The target was a cell wall hydrolase from Sphingomonas: MTKRRSIVMRVLIVAAGVFGAQAATAAVPAADTPPITVAAATDPQEVECMAKAIVREAGNQPERGQVAIAQVIRTRMKSGRFAPSACGVVKQRGQFFDPDAYNPSRTTSRWTNAIRIATETLNGLGEEVAPGALFFRSARATLKQRIRIVQIADHIFYR

The starting nanobody, numbered sequentially along its chain, was: EVQLVESGGGLVQPGGSLRLSCVGSGRYSRYNVMGWYRQAPGQEPEFLARIDDDGNTGYADSVKGRFTISRDLAKSTVYLQMDYLKPEDTAVYYCNALNLSSYEIAWGQGTQVTVSS

Predicted starting complex, target first:
């Protein structure tokens, strides 16, 4: 079996001379594919702000609901309609809370799960569970003026 | 400082099986969560499975029941058993590791899996 080692290429066919290697014609890789073998640190403040939001808003919810909260924050960061950082999104008046004033226990599985989810979400990882959601509310409430995306346990997520 | 190396990829027919391995070296013991992802050309990376130090596992719905993650701590190795493979499972498969104290994510170089007649 011949394994080709090729430089990442756009759609390009290079006619090589005698026995030349052909350039790969693979599509450009997804923007969020990280380089391998190099550990990358995520900004600790961003992770902690997002993790605090997860614990406070969804600490008693199943993991999919916790991921959905993290993804709402990430979607807001990218939308141009909210702050461009997780801490900024969480701090925005009337949206979440002041993460600097909230100090949940850090020795619980709830906290370590929230840290994992936040770290993965900030790095573009994890299954997208509420595509495009910018808002959420208790499932006992109805937001008739917004597009419903999905209900996950006790929360409904909206665009 | 940590290095992850995947192996076990290859060409397999639909309905077949493969077992991927991810061997860690360096400061591997500092990483608390291991996982598998895959990426097909032109697609975003897709989560498949994770396992933590306590042996708790999680799976994406798309692979639950067909894929099994396991870990051998003595060998610094995580495995992905893939059964009932389908053409849509064709992708480059990556393992990763997450340090819950430093928030670092390390990745392997990937191994190609191709499911085709």
């Amino acid at each position: 079996m011949t394994k080709r080692r090729s430089i990442v290429m756009r759609v390009l066919i290079v006619a090589a001379g005698v026995f030349g290697a052909q350039a790969a014609t693979a599509a450009v890789p997804a923007a969020d594919t990280p380089p391998i073998t190099v550990a990358a640190a995520t900004d600790p403040q961003e992770v902690e702000c997002m993790a605090k939001a997860i614990v406070r808003e969804a600490g008693n919810q199943p993991e999919r609901g916790q991921v959905a909260i993290a993804q709402v924050i990430r979607t807001r960061m990218k939308s141009g309609r909210f702050a461009p950082s997780a801490c900024g999104v969480v701090k925005q008046r009337g949206q979440f809370f002041d993460p600097d004033a909230y100090n949940p226990s850090r020795t619980t599985s709830r906290w370590t799960n929230a840290i994992r989810i936040a770290t993965e979400t900030l790095n573009g990882l994890g299954e997208e569970v509420a595509p495009g959601a910018l808002f959420f509310r208790s499932a006992r409430a109805t937001l008739k003026q917004r597009i419903r995306i999905v209900q996950i346990a006790d929360h409904i997520f909206y665009r | 400082e940590v290095q992850l190396v995947e192996s076990g990829g290859g060409l397999v027919q639909p309905g077949g099986s493969l077992r991927l391995s991810c061997v860690g070296s360096g400061r591997y013991s500092r990483y608390n969560v291991m996982g598998w992802y895959r990426q097909a050309p032109g697609q975003e990376p897709e989560f498949l499975a994770r396992i933590d130090d306590d042996g708790n596992t999680g799976y994406a719905d798309s692979v639950k029941g067909r894929f099994t993650i396991s870990r051998d701590l003595a060998k610094s190795t995580v495995y992905l058993q893939m059964d009932y493979l389908k053409p849509e499972d064709t992708a480059v498969y990556y393992c990763n590791a997450l340090n819950l104290s430093s928030y670092e994510i390390a990745w392997g170089q990937g191994t190609q899996v191709t499911v085709s007649s």

Every structure here was computed, and every effect on binding is a prediction rather than a measurement.

The first variant made V33K+R50N in the starting design, the initial parent. Binder Val33 in CDR1 and Arg50 in CDR2 both lay against target Arg116, and Arg50, despite that nearby positive charge, formed salt bridges with target Glu63 and Glu120. The pair was predicted to be strongly deleterious. No reliable binding pose emerged. Removing the salt bridges or placing lysine beside target Arg116 could each have contributed.

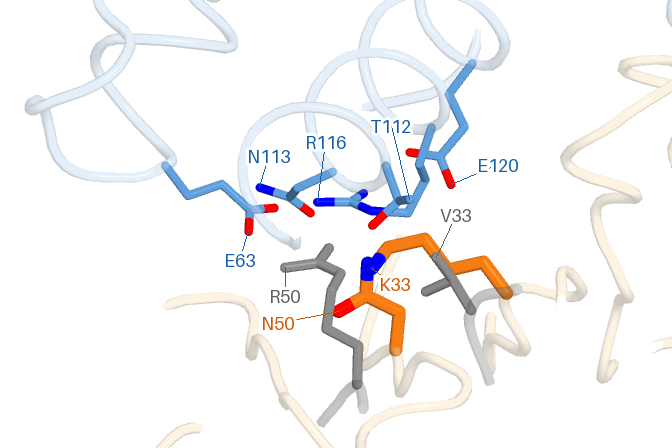
V33K+R50N is shown with old side chains in gray, new ones in orange and target residues, including Glu63, Arg116 and Glu120, in blue. These views use one predicted model apiece and draw its polar contacts as dashes; only those that persist from model to model count as bonds in the text.

L100M+Y103W changed CDR3. Binder Leu100 touched target Arg116, while binder Tyr103 rested on target Pro44, Val47 and Ile115 and hydrogen-bonded to Glu48 and, through its backbone, Thr42. This variant was predicted to be severely deleterious. It could not be placed on the target with confidence, and the two effects could not be separated.

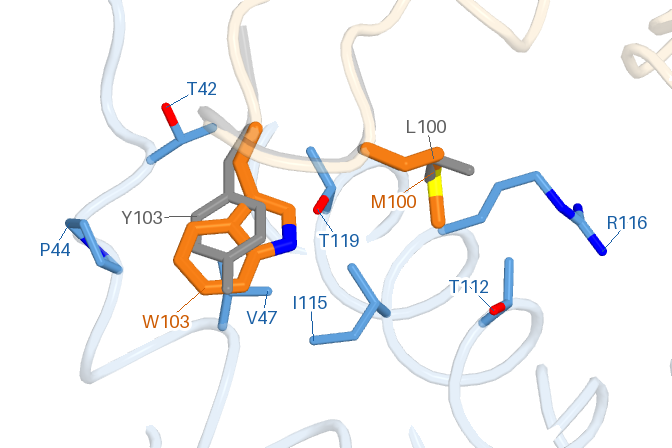
L100M+Y103W appears with target Thr42, Pro44, Val47, Ile115 and Arg116.

S29F replaced a CDR1 serine that had no consistent contact with the target. The edit was predicted to be beneficial, and this variant became the parent. Binder Phe29 made no lasting contact either, but the nanobody adopted a different pose. Direct contacts did not explain the gain.

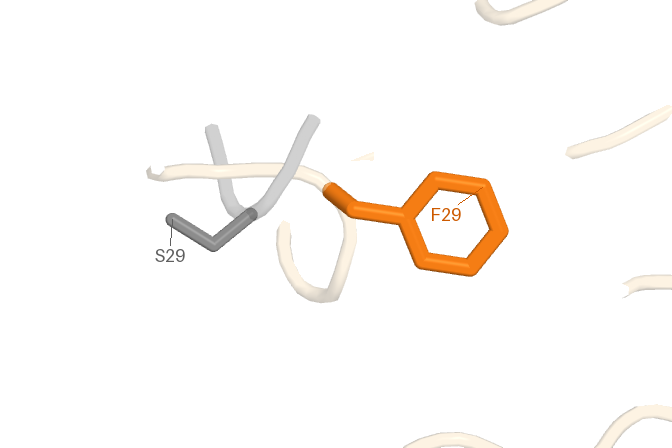
S29F is shown with the old binder superimposed on the new pose and no target residue near enough to draw.

L98Y altered a CDR3 leucine that sat against target Arg116 and Thr119. The prediction was strongly deleterious. No dependable pose was found, perhaps because a bulky, rigid ring could not fit where leucine had met the target helix.

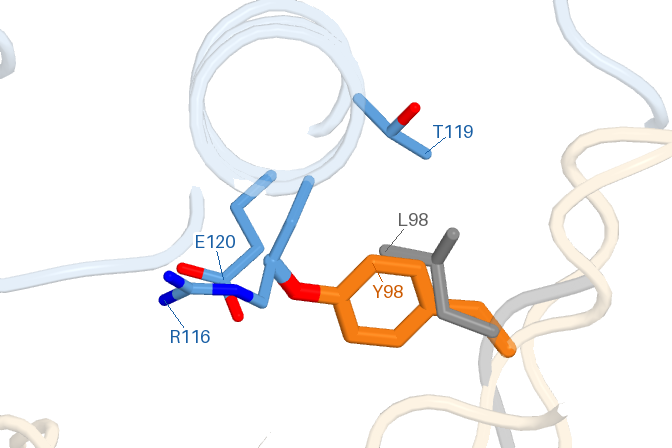
L98Y is drawn beside target Arg116, Thr119 and Glu120.

E104R reversed the charge of a CDR3 glutamate that only grazed target Ala41. Predicted to be beneficial, it joined S29F in the parent. Binder Arg104 had no stable partner, the pose shifted, and binder Trp107 lost its contact with target Val38. Charge reversal may have suited a site bearing several glutamates, but no specific contact accounted for the result.

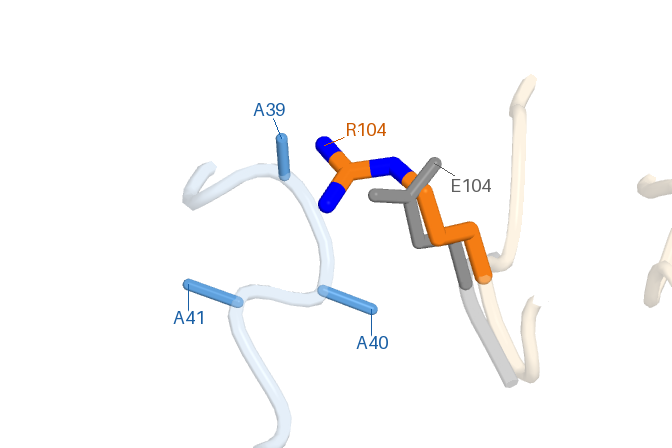
E104R is shown near target Ala39, Ala40 and Ala41.

R104H+I105K changed that unengaged arginine and its CDR3 neighbor Ile105, which lay against target Thr119 and Asn123. Together the edits were predicted to be highly deleterious. In a shifted pose, binder His104 touched target Ala41, and binder Lys105 hydrogen-bonded to the backbones of target Ala39 and Asn123. The framework gained contacts too, but binder Leu98 left target Arg116 and binder Tyr103 lost target Glu48. The new interactions apparently did not repay those losses.

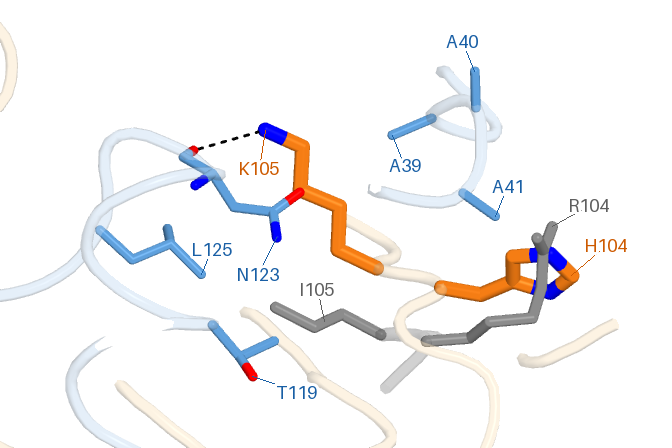
R104H+I105K appears with target Ala39, Ala41, Thr119 and Asn123.

Y28F+D53N removed a hydroxyl in CDR1 and a negative charge in CDR2, at positions without steady target contacts. The combination was predicted to be beneficial, and both edits were carried into the parent. Neither new residue engaged the target, although the pose moved. The effect may have been indirect, and it could not be assigned to either edit.

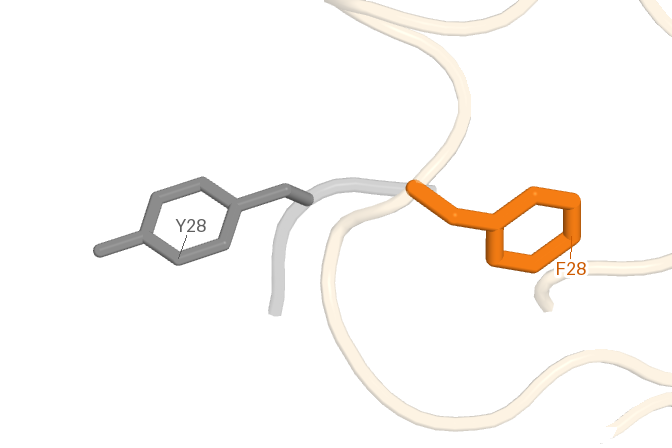
Y28F is shown with the old binder overlaid on the new pose and no target residue within drawing range.

R50G removed the CDR2 side chain that, in this parent, formed a salt bridge with target Glu63 and leaned on Arg116. A strongly deleterious effect was predicted. Binder Gly50 made no regular contact, and as the pose shifted, binder Val33, Tyr37 and Leu98 lost target Arg116, Leu125 and Glu120, respectively. Tyr37 hydrogen-bonded to target Glu120 instead. The binder's arginine probably held the orientation, a role worth more than any repulsion from target Arg116.

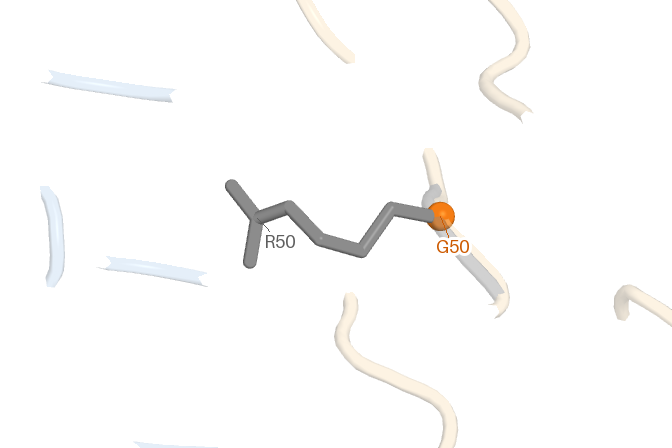
R50G is shown with the old binder laid over the new pose and no target residue close enough to include.

R50Y+Y103F replaced the same salt-bridging arginine and removed the hydroxyl from binder Tyr103, which touched target Pro44, Val47 and Ile115 and hydrogen-bonded to Glu48. This pair was predicted to be severely deleterious. Binder Tyr50 lay on target Asn113 and Arg116 in a shifted pose, while binder Phe103 kept the nonpolar contacts but lost target Glu48. Two polar links to target glutamates had gone at once, and either loss could have mattered.

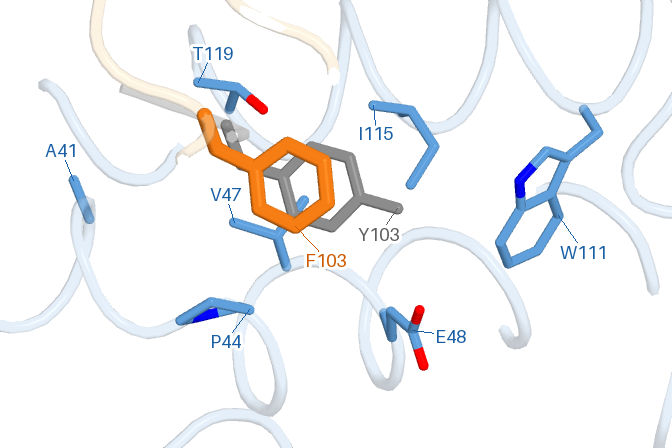
Y103F is drawn among target Pro44, Val47, Glu48 and Ile115.

V33Q put a longer, polar side chain in CDR1, where valine touched target Arg116. The edit was predicted to be highly deleterious. Binder Gln33 still reached that arginine, but binder Leu98 lost target Glu120. A compact side chain may have allowed the neighboring CDR3 to sit more closely.

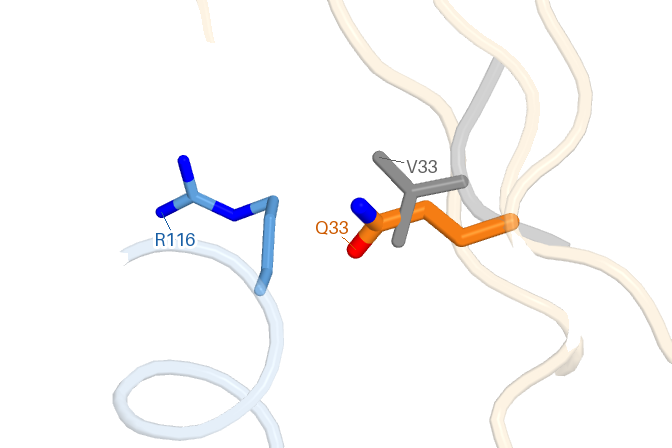
V33Q is shown against target Arg116.

V33A+I105S shortened two binder side chains, Val33 on target Arg116 and Ile105 on target Thr119 and Asn123. The predicted effect was strongly deleterious. The pose shifted, and neither replacement maintained a target contact. Both were probably too short to fill the space, though their separate costs remained unknown.

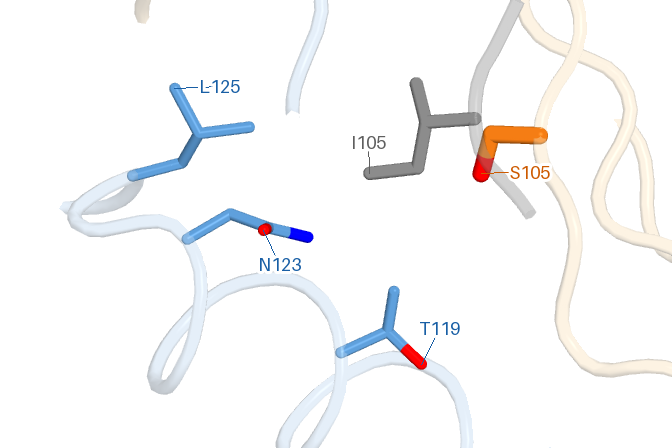
I105S appears with target Thr119, Asn123 and Leu125.

I105Y introduced an aromatic ring where the CDR3 isoleucine met target Thr119 and Asn123. It was predicted to be deleterious, though less so than the other variants that changed this position. Binder Tyr105 kept both partners and, along with framework Pro45, reached target Leu125. However, binder Val33 lost target Arg116 and binder Leu98 lost target Glu120. The ring seemed to preserve local packing at the expense of the fit elsewhere.

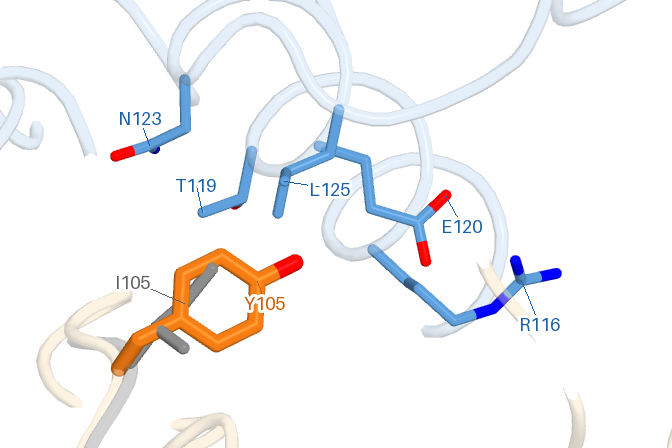
I105Y is drawn with target Arg116, Thr119, Glu120, Asn123 and Leu125.

I105N exchanged that isoleucine, on target Thr119 and Asn123, for a polar residue of similar size. Here the prediction was severely deleterious. Binder Asn105 hydrogen-bonded to target Asn123 and touched Leu125, but left Thr119. As with R104H+I105K, the pose shifted, the framework gained target Gly126 and Glu127, and binder Leu98 and Tyr103 lost target Arg116 and Glu48, respectively. The repeated pattern suggested that nonpolar packing on target Thr119 helped keep CDR3 in place.

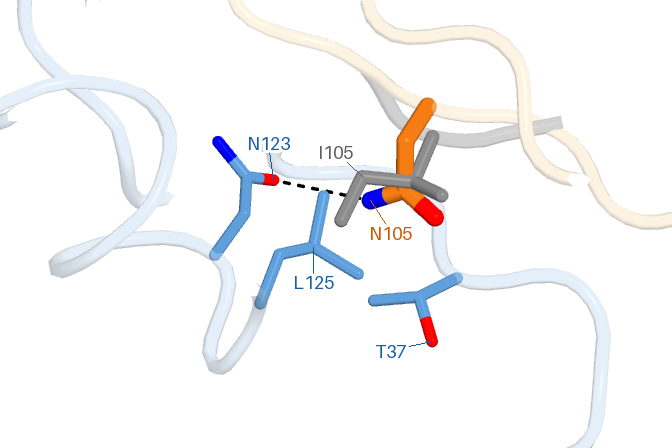
I105N is shown near target Thr37, Asn123 and Leu125, with the old binder superimposed on the new pose.

V33L kept the CDR1 side chain facing target Arg116 nonpolar but made it one carbon larger. This was predicted to be strongly deleterious. Binder Leu33 retained the contact, yet the pose shifted and binder Leu98 lost target Glu120. Since glutamine had produced the same loss, size or shape was a likelier problem than polarity alone.

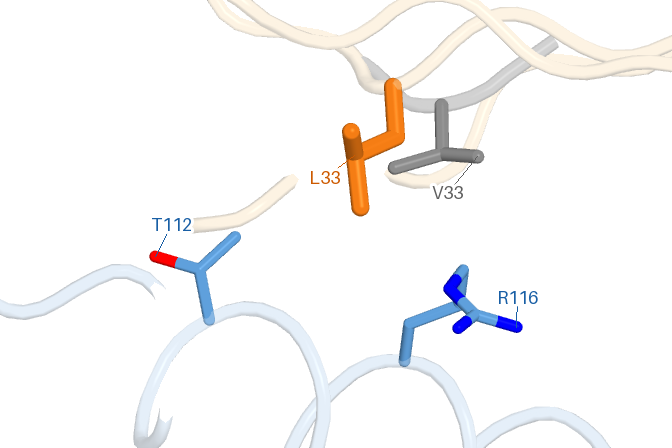
V33L appears beside target Thr112 and Arg116.

Y103W, now on its own, enlarged the CDR3 ring that lay on target Pro44, Val47, Glu48 and Ile115 and hydrogen-bonded to Glu48. A highly deleterious effect was predicted. Binder Trp103 touched the same residues but lacked the hydrogen bond. That pointed to the tyrosine hydroxyl as important, consistent with the phenylalanine variant, although tryptophan's bulk may also have counted.

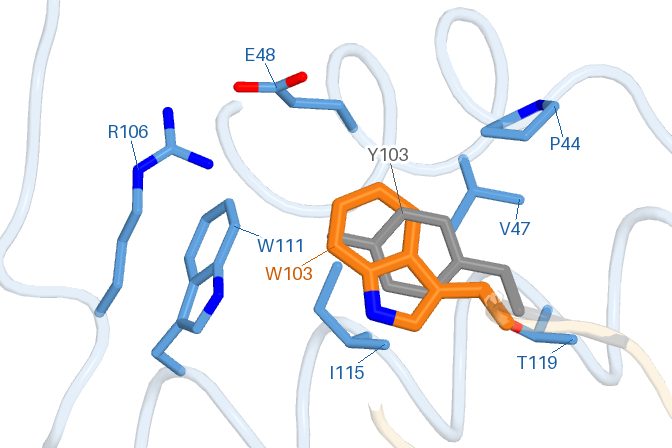
Y103W is drawn among target Pro44, Val47, Glu48, Trp111 and Ile115.

R50V placed a small nonpolar residue in CDR2, where arginine paired with target Glu63 and touched Arg116. The variant was predicted to be severely deleterious. Binder Val50 still met target Arg116, but the salt bridge was gone, and the shifted pose lost the same binder Val33, Tyr37 and Leu98 contacts as the glycine and tyrosine variants had. Packing alone apparently could not replace arginine's reach and charge.

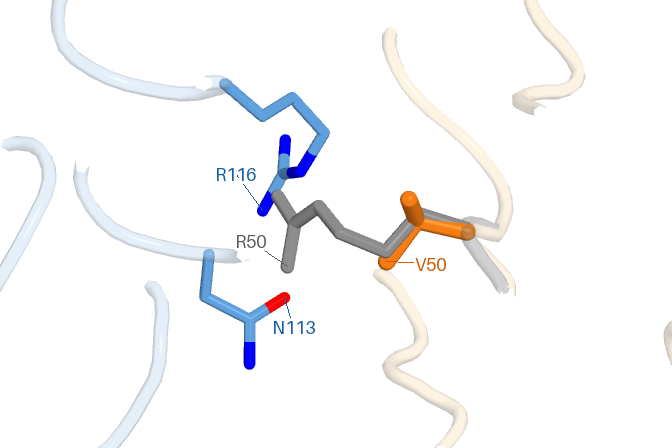
R50V is shown with target Asn113 and Arg116, with the old binder overlaid on the new pose.

The best design overall carried Y28F+S29F+D53N+E104R, a combination predicted to be strongly beneficial relative to the start, with a confidently modeled interface. Its sequence was: EVQLVESGGGLVQPGGSLRLSCVGSGRFFRYNVMGWYRQAPGQEPEFLARIDNDGNTGYADSVKGRFTISRDLAKSTVYLQMDYLKPEDTAVYYCNALNLSSYRIAWGQGTQVTVSS

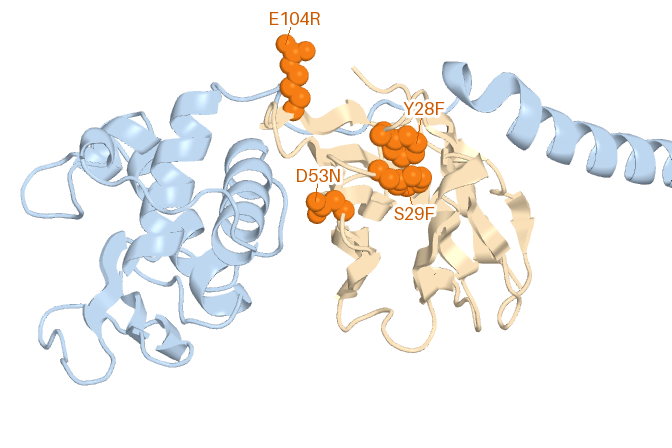
The whole final complex is shown with the target in pale blue, the binder in pale orange and the side chains changed from the start as orange spheres.

For this target, the predictions favored a binder with two polar anchors: Arg50, long and positive enough to pair with target Glu63, and Tyr103, with its ring on target Pro44, Val47 and Ile115 and its hydroxyl bonded to Glu48. Alongside them, they favored closely fitted aliphatic side chains: binder Val33 on target Arg116, binder Leu98 on target Arg116, Thr119 and Glu120, and binder Ile105 on target Thr119 and Asn123. Binder Leu100 touched target Thr112 but was never edited alone. The framework, also untested, completed the modeled interface, with binder Tyr37 and Trp107 on target Leu125, and binder Pro45, Val92, Tyr94, Trp107, Gln109 and Gly110 along the target loop from Thr33 to Val38.

The predictions disfavored removing either anchor, enlarging binder Val33, Leu98 or Ile105, and making Ile105 polar, even when that added a hydrogen bond. The predicted gains all came from CDR positions with little or no direct target contact, while the central side chains were left intact.